# Nanobody mutations against a DUF2267 domain-containing protein

The target is a DUF2267 domain-containing protein from Cyanophyceae.

Target sequence: MVKLFNSRSLASRQTAEKSIRATFEVLANRMYGDEAKDLAAQIPEELGQYLRGHEGENGTYMSLDEFYSAIADKAGIEVTEARDQVRAIFAVIEEAVTPGQFNHLRTNLSDEYAELFPARGAASGR

Starting nanobody, numbered sequentially along the chain: QVQLVESGGALVQPGGSLRLSCAASGFTSTVYLMRWYRQAPGKEREWVAGMLSGISVTSYEDSVKGRFTISRDDARNTVYLQMNSLKPEDTAVYYCNVYLGRDYWGQGTQVTVSS

Predicted starting complex, target first:
Amino acid sequence: MVKLFNSRSLASRQTAEKSIRATFEVLANRMYGDEAKDLAAQIPEELGQYLRGHEGENGTYMSLDEFYSAIADKAGIEVTEARDQVRAIFAVIEEAVTPGQFNHLRTNLSDEYAELFPARGAASGR
Amino acid sequence: QVQLVESGGALVQPGGSLRLSCAASGFTSTVYLMRWYRQAPGKEREWVAGMLSGISVTSYEDSVKGRFTISRDDARNTVYLQMNSLKPEDTAVYYCNVYLGRDYWGQGTQVTVSS
Repeated sequence: MVKLFNSRSLASRQTAEKSIRATFEVLANRMYGDEAKDLAAQIPEELGQYLRGHEGENGTYMSLDEFYSAIADKAGIEVTEARDQVRAIFAVIEEAVTPGQFNHLRTNLSDEYAELFPARGAASGR
Repeated sequence: QVQLVESGGALVQPGGSLRLSCAASGFTSTVYLMRWYRQAPGKEREWVAGMLSGISVTSYEDSVKGRFTISRDDARNTVYLQMNSLKPEDTAVYYCNVYLGRDYWGQGTQVTVSS
């Protein structure tokens, strides 16, 4: 059986990968200390790979709006789209890491980023 | 307008298998979180499995690991939940969820595991 190439599916996947990479690269620059290394150790390699290689470049202050704008620029998307995608990616991070690691990330990014760390009740589960 | 339509719920015997489907439409982002939740009578809705669009990153609640598999057909924009080795405890209404800036929910499909 021969699997035929689907250009729409390939382009969509490539676009998604660009946005995901942009998110983690900007996140790696924003995080302080060894947080990127600690986070990469707990998330799937498909995501964690984008956190590596930034060890001398981290600790750059960014407001939340600047964070979204930097991601939007890198990904070639609108800021509102970047915000929505980043929120989905952080939900994945929450599902992948221990509650303690997720709280450490929240503290590392400060209260400015609170909308990425909503208080989840029992109904949300993980 | 975002629409999520679940299907595939049925009555099955313990140890049986079932595949749920969720047809998704009405959004254009290439990055979003697809999830399955379930709610048993008298209980709170609980997360079951999740999958990030565009990349093969999946996650599962501990009680379903090794038995349930989430997957996606990109061409049909359809998410599946393959459920194997079903137990009476898996009886619930199963809801498809998409998270993109906010939660979008389907109306649910009933799964009943009983002799």

All structures and binding changes described here are computed predictions, not measurements.

Round 1. With Thr30Pro, Val31Ile, Gly54Ile and Tyr99Glu, the nanobody is predicted to bind far worse than the starting design. No reliable pose emerges. In the starting design, Thr30 and Val31 of CDR1 both rest on the target's Ala16, and Val31 also meets its Ile20, Gln85 and Ile89. Proline and a larger side chain may disturb this fit, but no single mutation can be blamed.

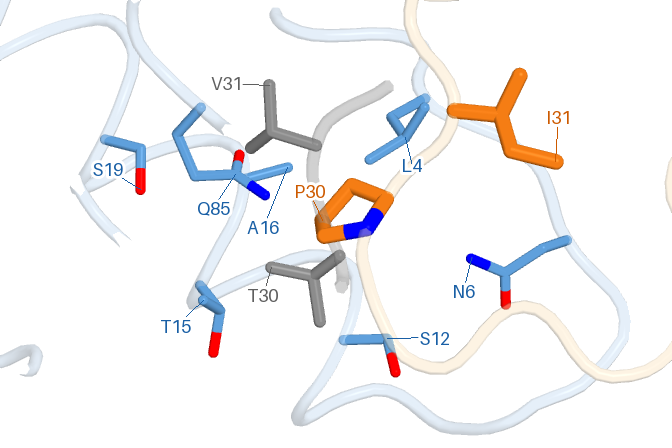
Thr30Pro and Val31Ile near the target's Thr15, Ala16 and Gln85, with old side chains gray, new ones orange and target residues blue. Throughout, dashed lines are the polar contacts of just the one model drawn; the text counts only contacts that most of the models share.

Round 2. Ser29Tyr, Thr30Val, Leu52Val and Ile55Leu make the modelled interface deteriorate sharply, leaving no dependable pose. Ser29 originally hydrogen-bonds to the target's Gln85, while Leu52 and Ile55 of CDR2 share its Ile20. The CDR2 mutations preserve hydrophobicity but alter reach and branching, which may matter here.

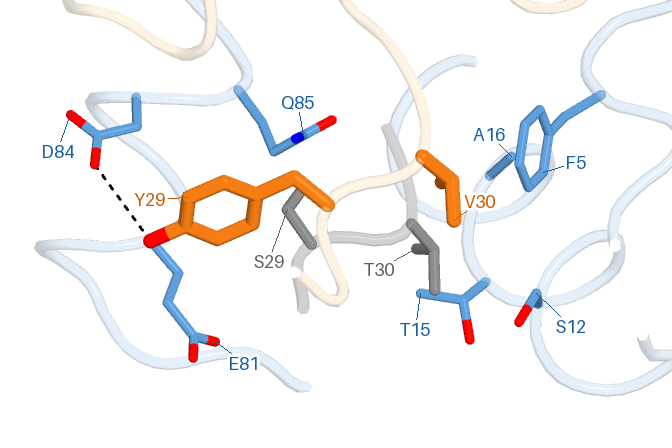
Thr30Val and Ser29Tyr near the target's Thr15, Ala16 and Gln85.

Round 3. The combination of Leu33Ile, Gly50Leu, Gly54Gln and Leu100Trp is predicted to bind much worse. Its placement on the target is uncertain. Leu33 normally covers the target's Ala91 and Val92, and Leu100 lies against its Asp84. The two glycines only graze the target, but that need not mean there is room for large side chains.

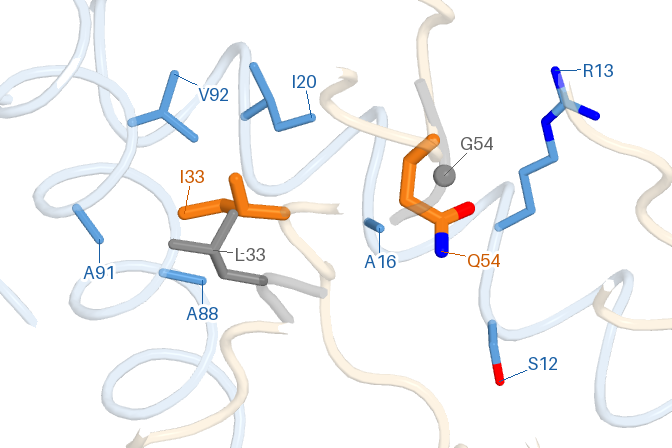
Leu33Ile and Gly54Gln with the target's Arg13, Ala16, Ala91 and Val92.

Round 4. Val31Tyr and Ser56Tyr bring a large deterioration in the modelled interface, with no credible pose. Ser56 scarcely meets the target's Glu46, whereas Val31 nestles among target helix residues. Crowding by a ring at position 31 is therefore the likelier cause, though it is not tested alone.

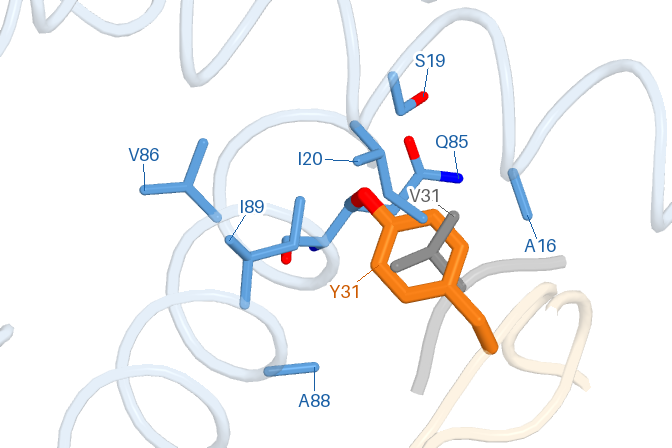
Val31Tyr among the target's Ala16, Ile20, Gln85 and Ile89.

Round 5. A design carrying Tyr32Phe, Leu33Arg and Gly101Glu is predicted to bind worse. Phe32, like the tyrosine, only brushes the target's Ala88. Arg33 keeps contact with the target's Val92 and gains a salt bridge to its Glu95, but no longer covers Ala91. Glu101 in CDR3 brings a negative charge close to the target's Asp84. That repulsion, and Val31 losing the target's Ile89, may outweigh the new bridge.

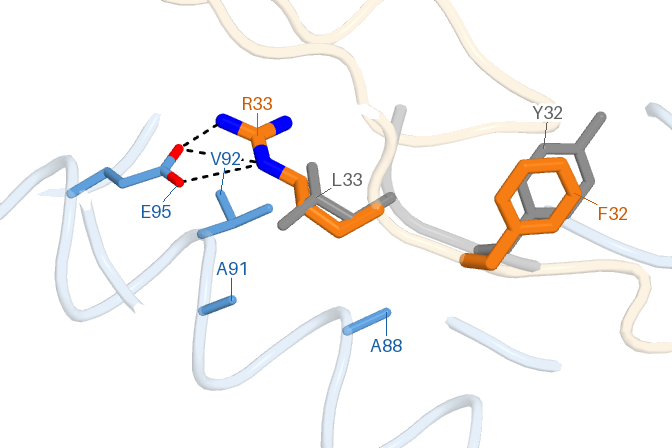
Leu33Arg and Tyr32Phe beside the target's Ala88, Ala91, Val92 and Glu95.

Round 6. After Val31Gln and Gly101Asn, the modelled interface deteriorates severely. The pose is too uncertain to read. Gly101 has little contact to lose, while Val31 occupies a largely nonpolar site. Together with the isoleucine and tyrosine variants, glutamine suggests that this site tolerates little extra size.

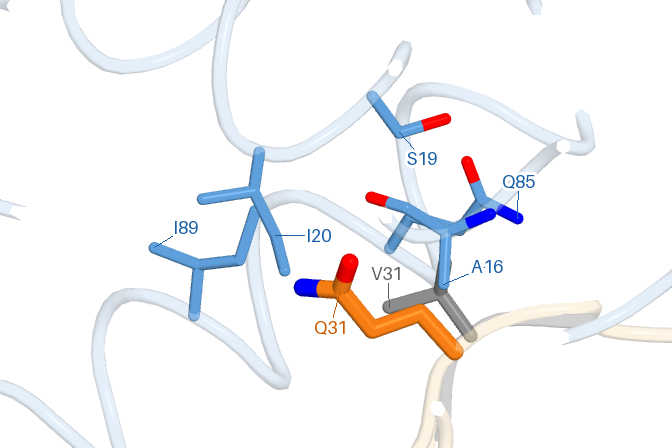
Val31Gln near the target's Ala16, Ile20, Gln85 and Ile89.

Round 7. Ser56Asp with Tyr99Leu is predicted to bind better. Leu99 keeps the tyrosine's packing against the target's Ala88 but gives up its Ala91 contact and its hydrogen bond to Arg87. Asp56 has no stable partner. Elsewhere, Ile55 gains the target's Leu47 and Leu100 slips off its Asp84. The contacts do not clearly explain the gain. Both mutations are carried forward in the best design so far.

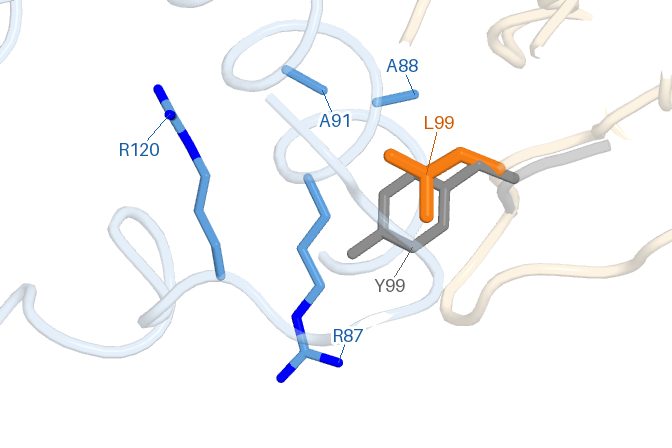
Tyr99Leu beside the target's Arg87, Ala88 and Ala91.

Round 8. Arg35His and Gly54Glu cause the modelled interface to deteriorate greatly relative to the round 7 design. His35 offers the target's Glu95 a hydrogen bond in place of arginine's salt bridge. Glu54 forms a salt bridge with the target's Arg8, but the pose shifts, costing framework Trp47 its hydrogen bond to Glu95 and Ile55 its contact with the target's Leu47. The new charge pair apparently cannot offset these losses.

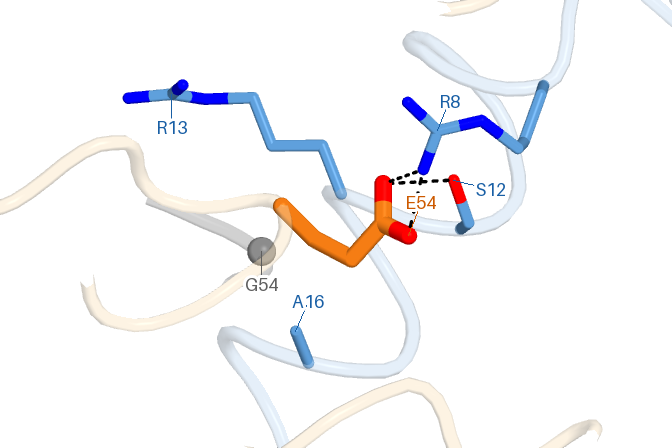
Gly54Glu with the target's Arg8, Ser12, Arg13 and Ala16.

Round 9. With Val31Tyr, Tyr32Trp, Val57Pro and Ser59Thr, the design is predicted to bind far worse. No trustworthy pose is found. Besides enlarging position 31 again, the set replaces Val57, which rests on the target's Pro44, Glu46 and Leu47, and Ser59, which hydrogen-bonds to its Glu95. Proline could also distort the CDR2 backbone.

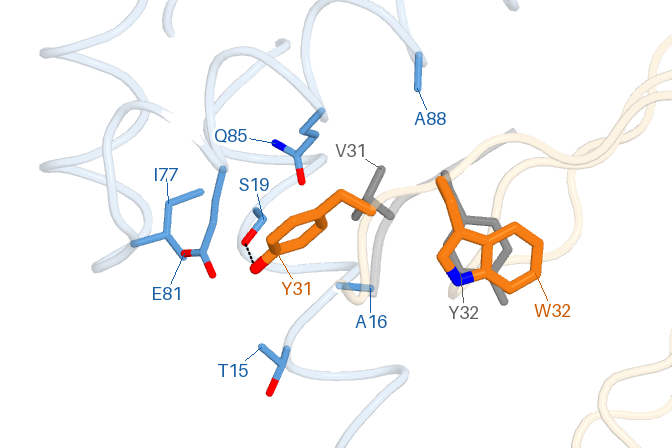
Val31Tyr and Tyr32Trp near the target's Ala16, Gln85 and Ala88.

Round 10. Leu33Ile, Ile55Pro, Ser59His and Gly101His lead to a steep deterioration of the modelled interface, and the binder has no settled position. Proline may be unable to reproduce Ile55's packing on the target's Ile20, Glu46 and Leu47. As in round 3, isoleucine moves the branch at position 33 nearer the backbone, possibly spoiling its fit on the target's Ala91 and Val92.

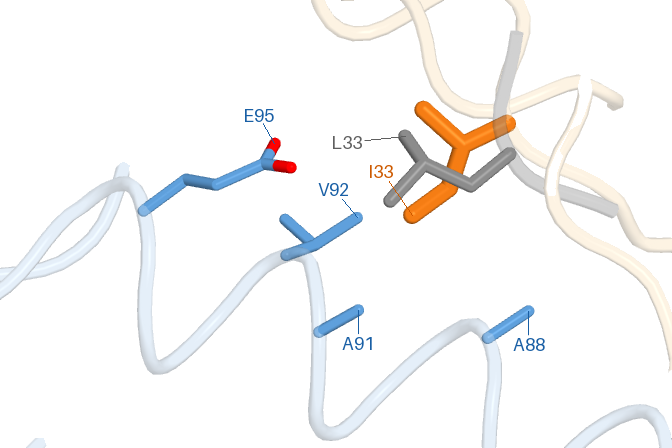
Leu33Ile beside the target's Ala88, Ala91 and Val92.

Round 11. The variant with Thr30Leu, Leu52Ile and Gly54Val is predicted to bind much worse. It yields no reliable pose. Thr30 had been lying against the target's Leu4, Thr15 and Ala16, and Leu52 against its Ile20 and Val92. Each replacement of Gly54 up to this point accompanies a large loss, suggesting a need for little bulk or a flexible backbone beside the target's Arg13 and Ala16.

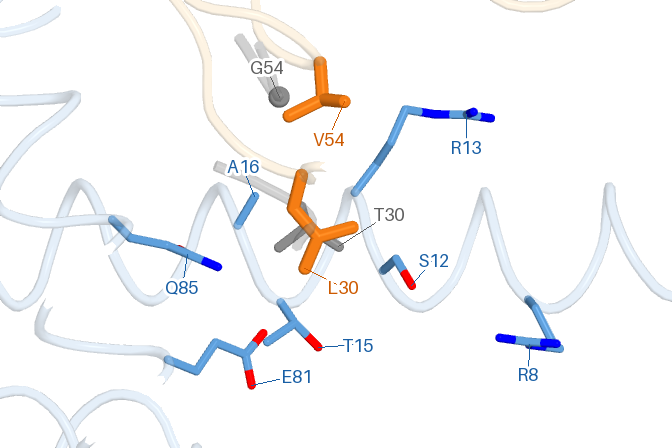
Thr30Leu and Gly54Val near the target's Arg13, Thr15 and Ala16.

Round 12. Ser59Arg and Leu100Lys leave predicted binding about the same. Arg59 hydrogen-bonds to the backbone of the target's Glu95 and lies against Glu95 and Ala96. Lys100 turns a faint contact with the target's Asp84 into a salt bridge, while Ile55 loses the target's Leu47. The cost of stripping water from charged groups may cancel their benefit. The round 7 design is retained.

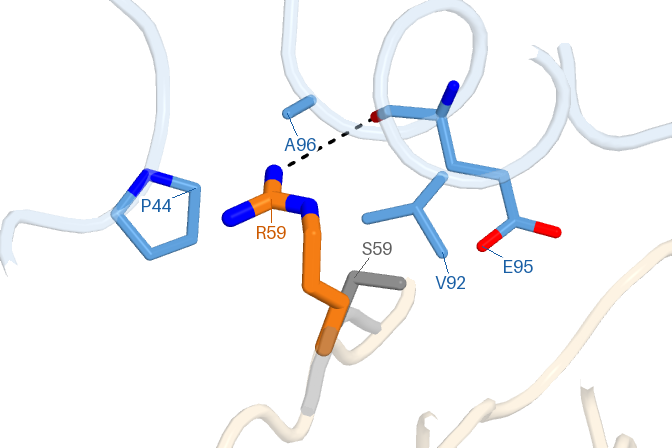
Ser59Arg near the target's Val92, Glu95 and Ala96.

Round 13. Under Thr28His, Arg35Tyr, Gly50Arg and Ser59Ala, the modelled interface deteriorates. His28 remains peripheral. The salt bridge to the target's Glu95 passes from position 35 to Arg50, while Ser59's hydrogen bond to it disappears. The pose shifts, Trp47 also loses its bond to Glu95, and Leu99 leaves the target's Ala88. Supplying the charge from another position seems insufficient to replace the original network.

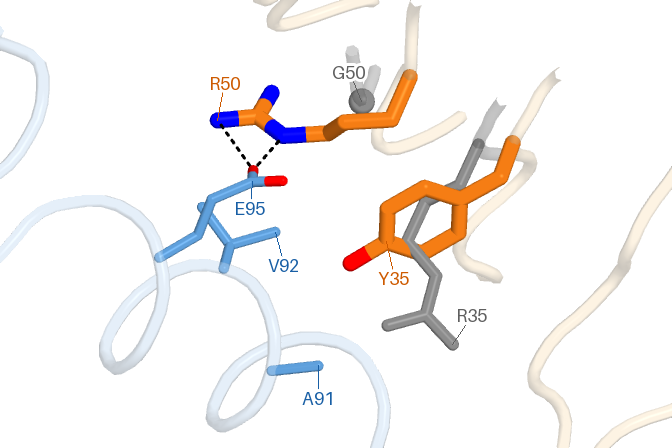
Arg35Tyr and Gly50Arg around the target's Glu95.

Round 14. Tyr32Gly paired with Leu52Trp is predicted to bind far worse, with no convincing pose. Tyr32 only skims the target's Phe5 and Ala88, though removing it could loosen CDR1. Tryptophan may overfill Leu52's place against the target's Ile20 and Val92. Since valine and isoleucine also appear in poor designs, leucine's particular shape may count.

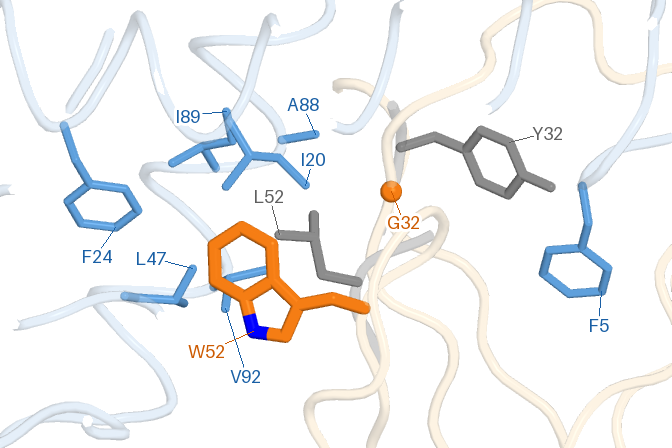
Leu52Trp and Tyr32Gly with the target's Phe5, Ile20, Ala88 and Val92.

Round 15. With Thr28Leu, Thr30Tyr and Gly50Ser, the modelled interface improves. Leu28 packs against the target's Val2 and Lys3, where threonine made little contact. Tyr30 keeps the target's Thr15 and Ala16 and trades Leu4 for Ser12 and Asn6, with a backbone hydrogen bond to the latter. Ser50 adds a hydrogen bond to the target's Glu95, its small hydroxyl plausibly fitting where leucine and arginine may not. Ile55 loses the target's Leu47, but all three mutations are carried forward, sharing the credit.

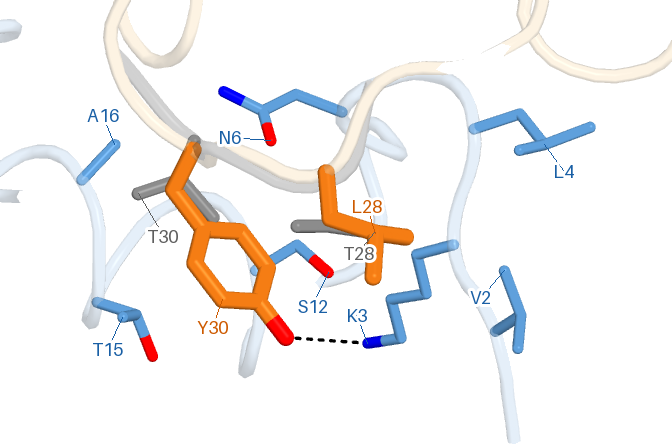
Thr30Tyr and Thr28Leu along the target's Val2, Lys3, Asn6, Ser12, Thr15 and Ala16.

Round 16. Tyr30His, Leu33His, Arg35Asn and Val57His give a design predicted to bind much worse than that of round 15. His30 and His33 hydrogen-bond to the target's Glu81 and Glu95, respectively, but Asn35 cannot maintain the Glu95 salt bridge. His30 loses the target's Asn6, and His57 its Glu46 and Leu47. The pose shifts, and the binder's Ala24, Phe27 and Tyr32 leave the target's Phe5. The added hydrogen bonds seem a poor exchange.

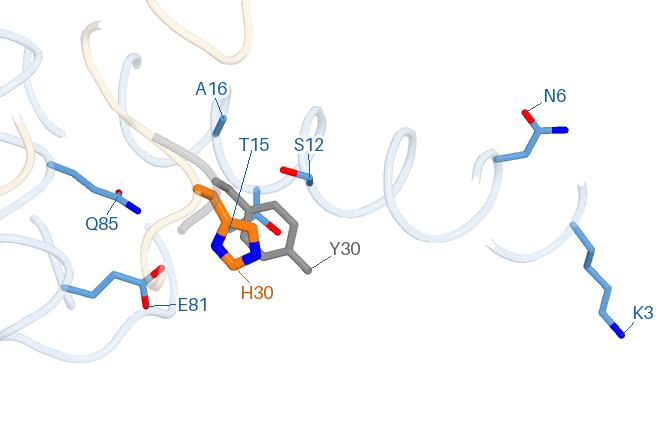
Tyr30His near the target's Asn6, Thr15, Ala16 and Glu81.

Round 17. Leu28Thr, Ser29Asn, Ile55Met and Leu100Val together are predicted to bind better than the round 15 design. Met55 keeps the target's Glu17 and Ile20 and extends to Glu46, Leu47 and Tyr50, probably helped by its long, flexible chain. Asn29 hydrogen-bonds to the target's Asp84, which Val100 no longer touches, and the restored Thr28 retains the target's Lys3. Asp56 now forms a salt bridge with the target's Arg13. These gains appear to outweigh Tyr30's lost hydrogen bond and the approach of framework Arg72 to the like-charged Arg13. All four mutations are kept.

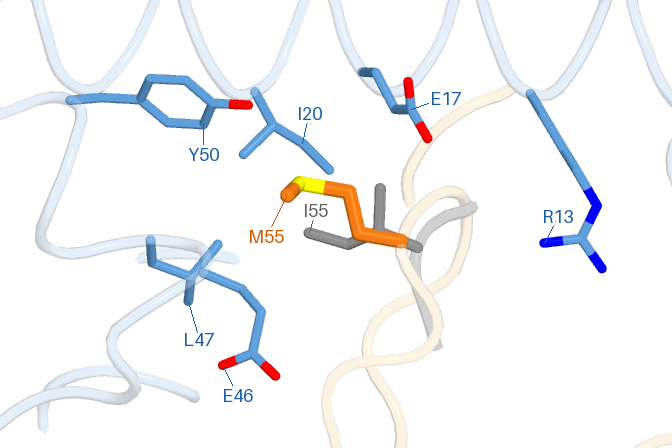
Ile55Met among the target's Glu17, Ile20, Glu46, Leu47 and Tyr50.

The round 17 design is the best overall and is predicted to bind far better than the start, with a confidently modelled interface. It carries Ser29Asn, Thr30Tyr, Gly50Ser, Ile55Met, Ser56Asp, Tyr99Leu and Leu100Val.

Final sequence: QVQLVESGGALVQPGGSLRLSCAASGFTNYVYLMRWYRQAPGKEREWVASMLSGMDVTSYEDSVKGRFTISRDDARNTVYLQMNSLKPEDTAVYYCNVLVGRDYWGQGTQVTVSS

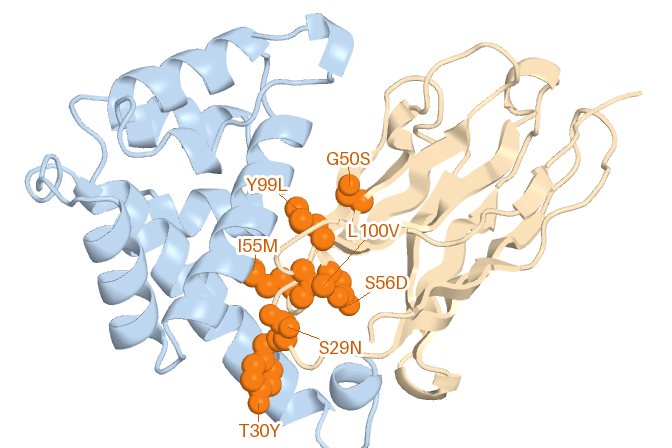
The final complex, with the target pale blue, the binder pale orange and side chains that differ from the start as orange spheres.

The predictions favor closely fitted nonpolar side chains on this target's helices: binder Val31 on Ala16 and Ile20, Leu33 on Ala91 and Val92, Leu52 on Ile20, Leu47 and Val92, and Leu99 on Ala88. Val57 covers the target's Pro44 and Leu47. Longer side chains suit binder position 30, as tyrosine along the target's Ser12 to Ala16, and position 55, as methionine reaching its Tyr50.

Around this packing, the predictions favor binder Arg35 and a small hydroxyl at position 50 for the target's Glu95, Asn29 for its Asp84, and Asp56 and framework Asp74 for its Arg13. They disfavor enlarging binder Val31 or Gly54, reshaping Leu33 or Leu52, removing Arg35, adding proline at contact positions and placing an acid beside the target's Asp84. Because every round combines mutations, these preferences are inferences, but they suggest that a new salt bridge helps little if it disturbs the existing fit.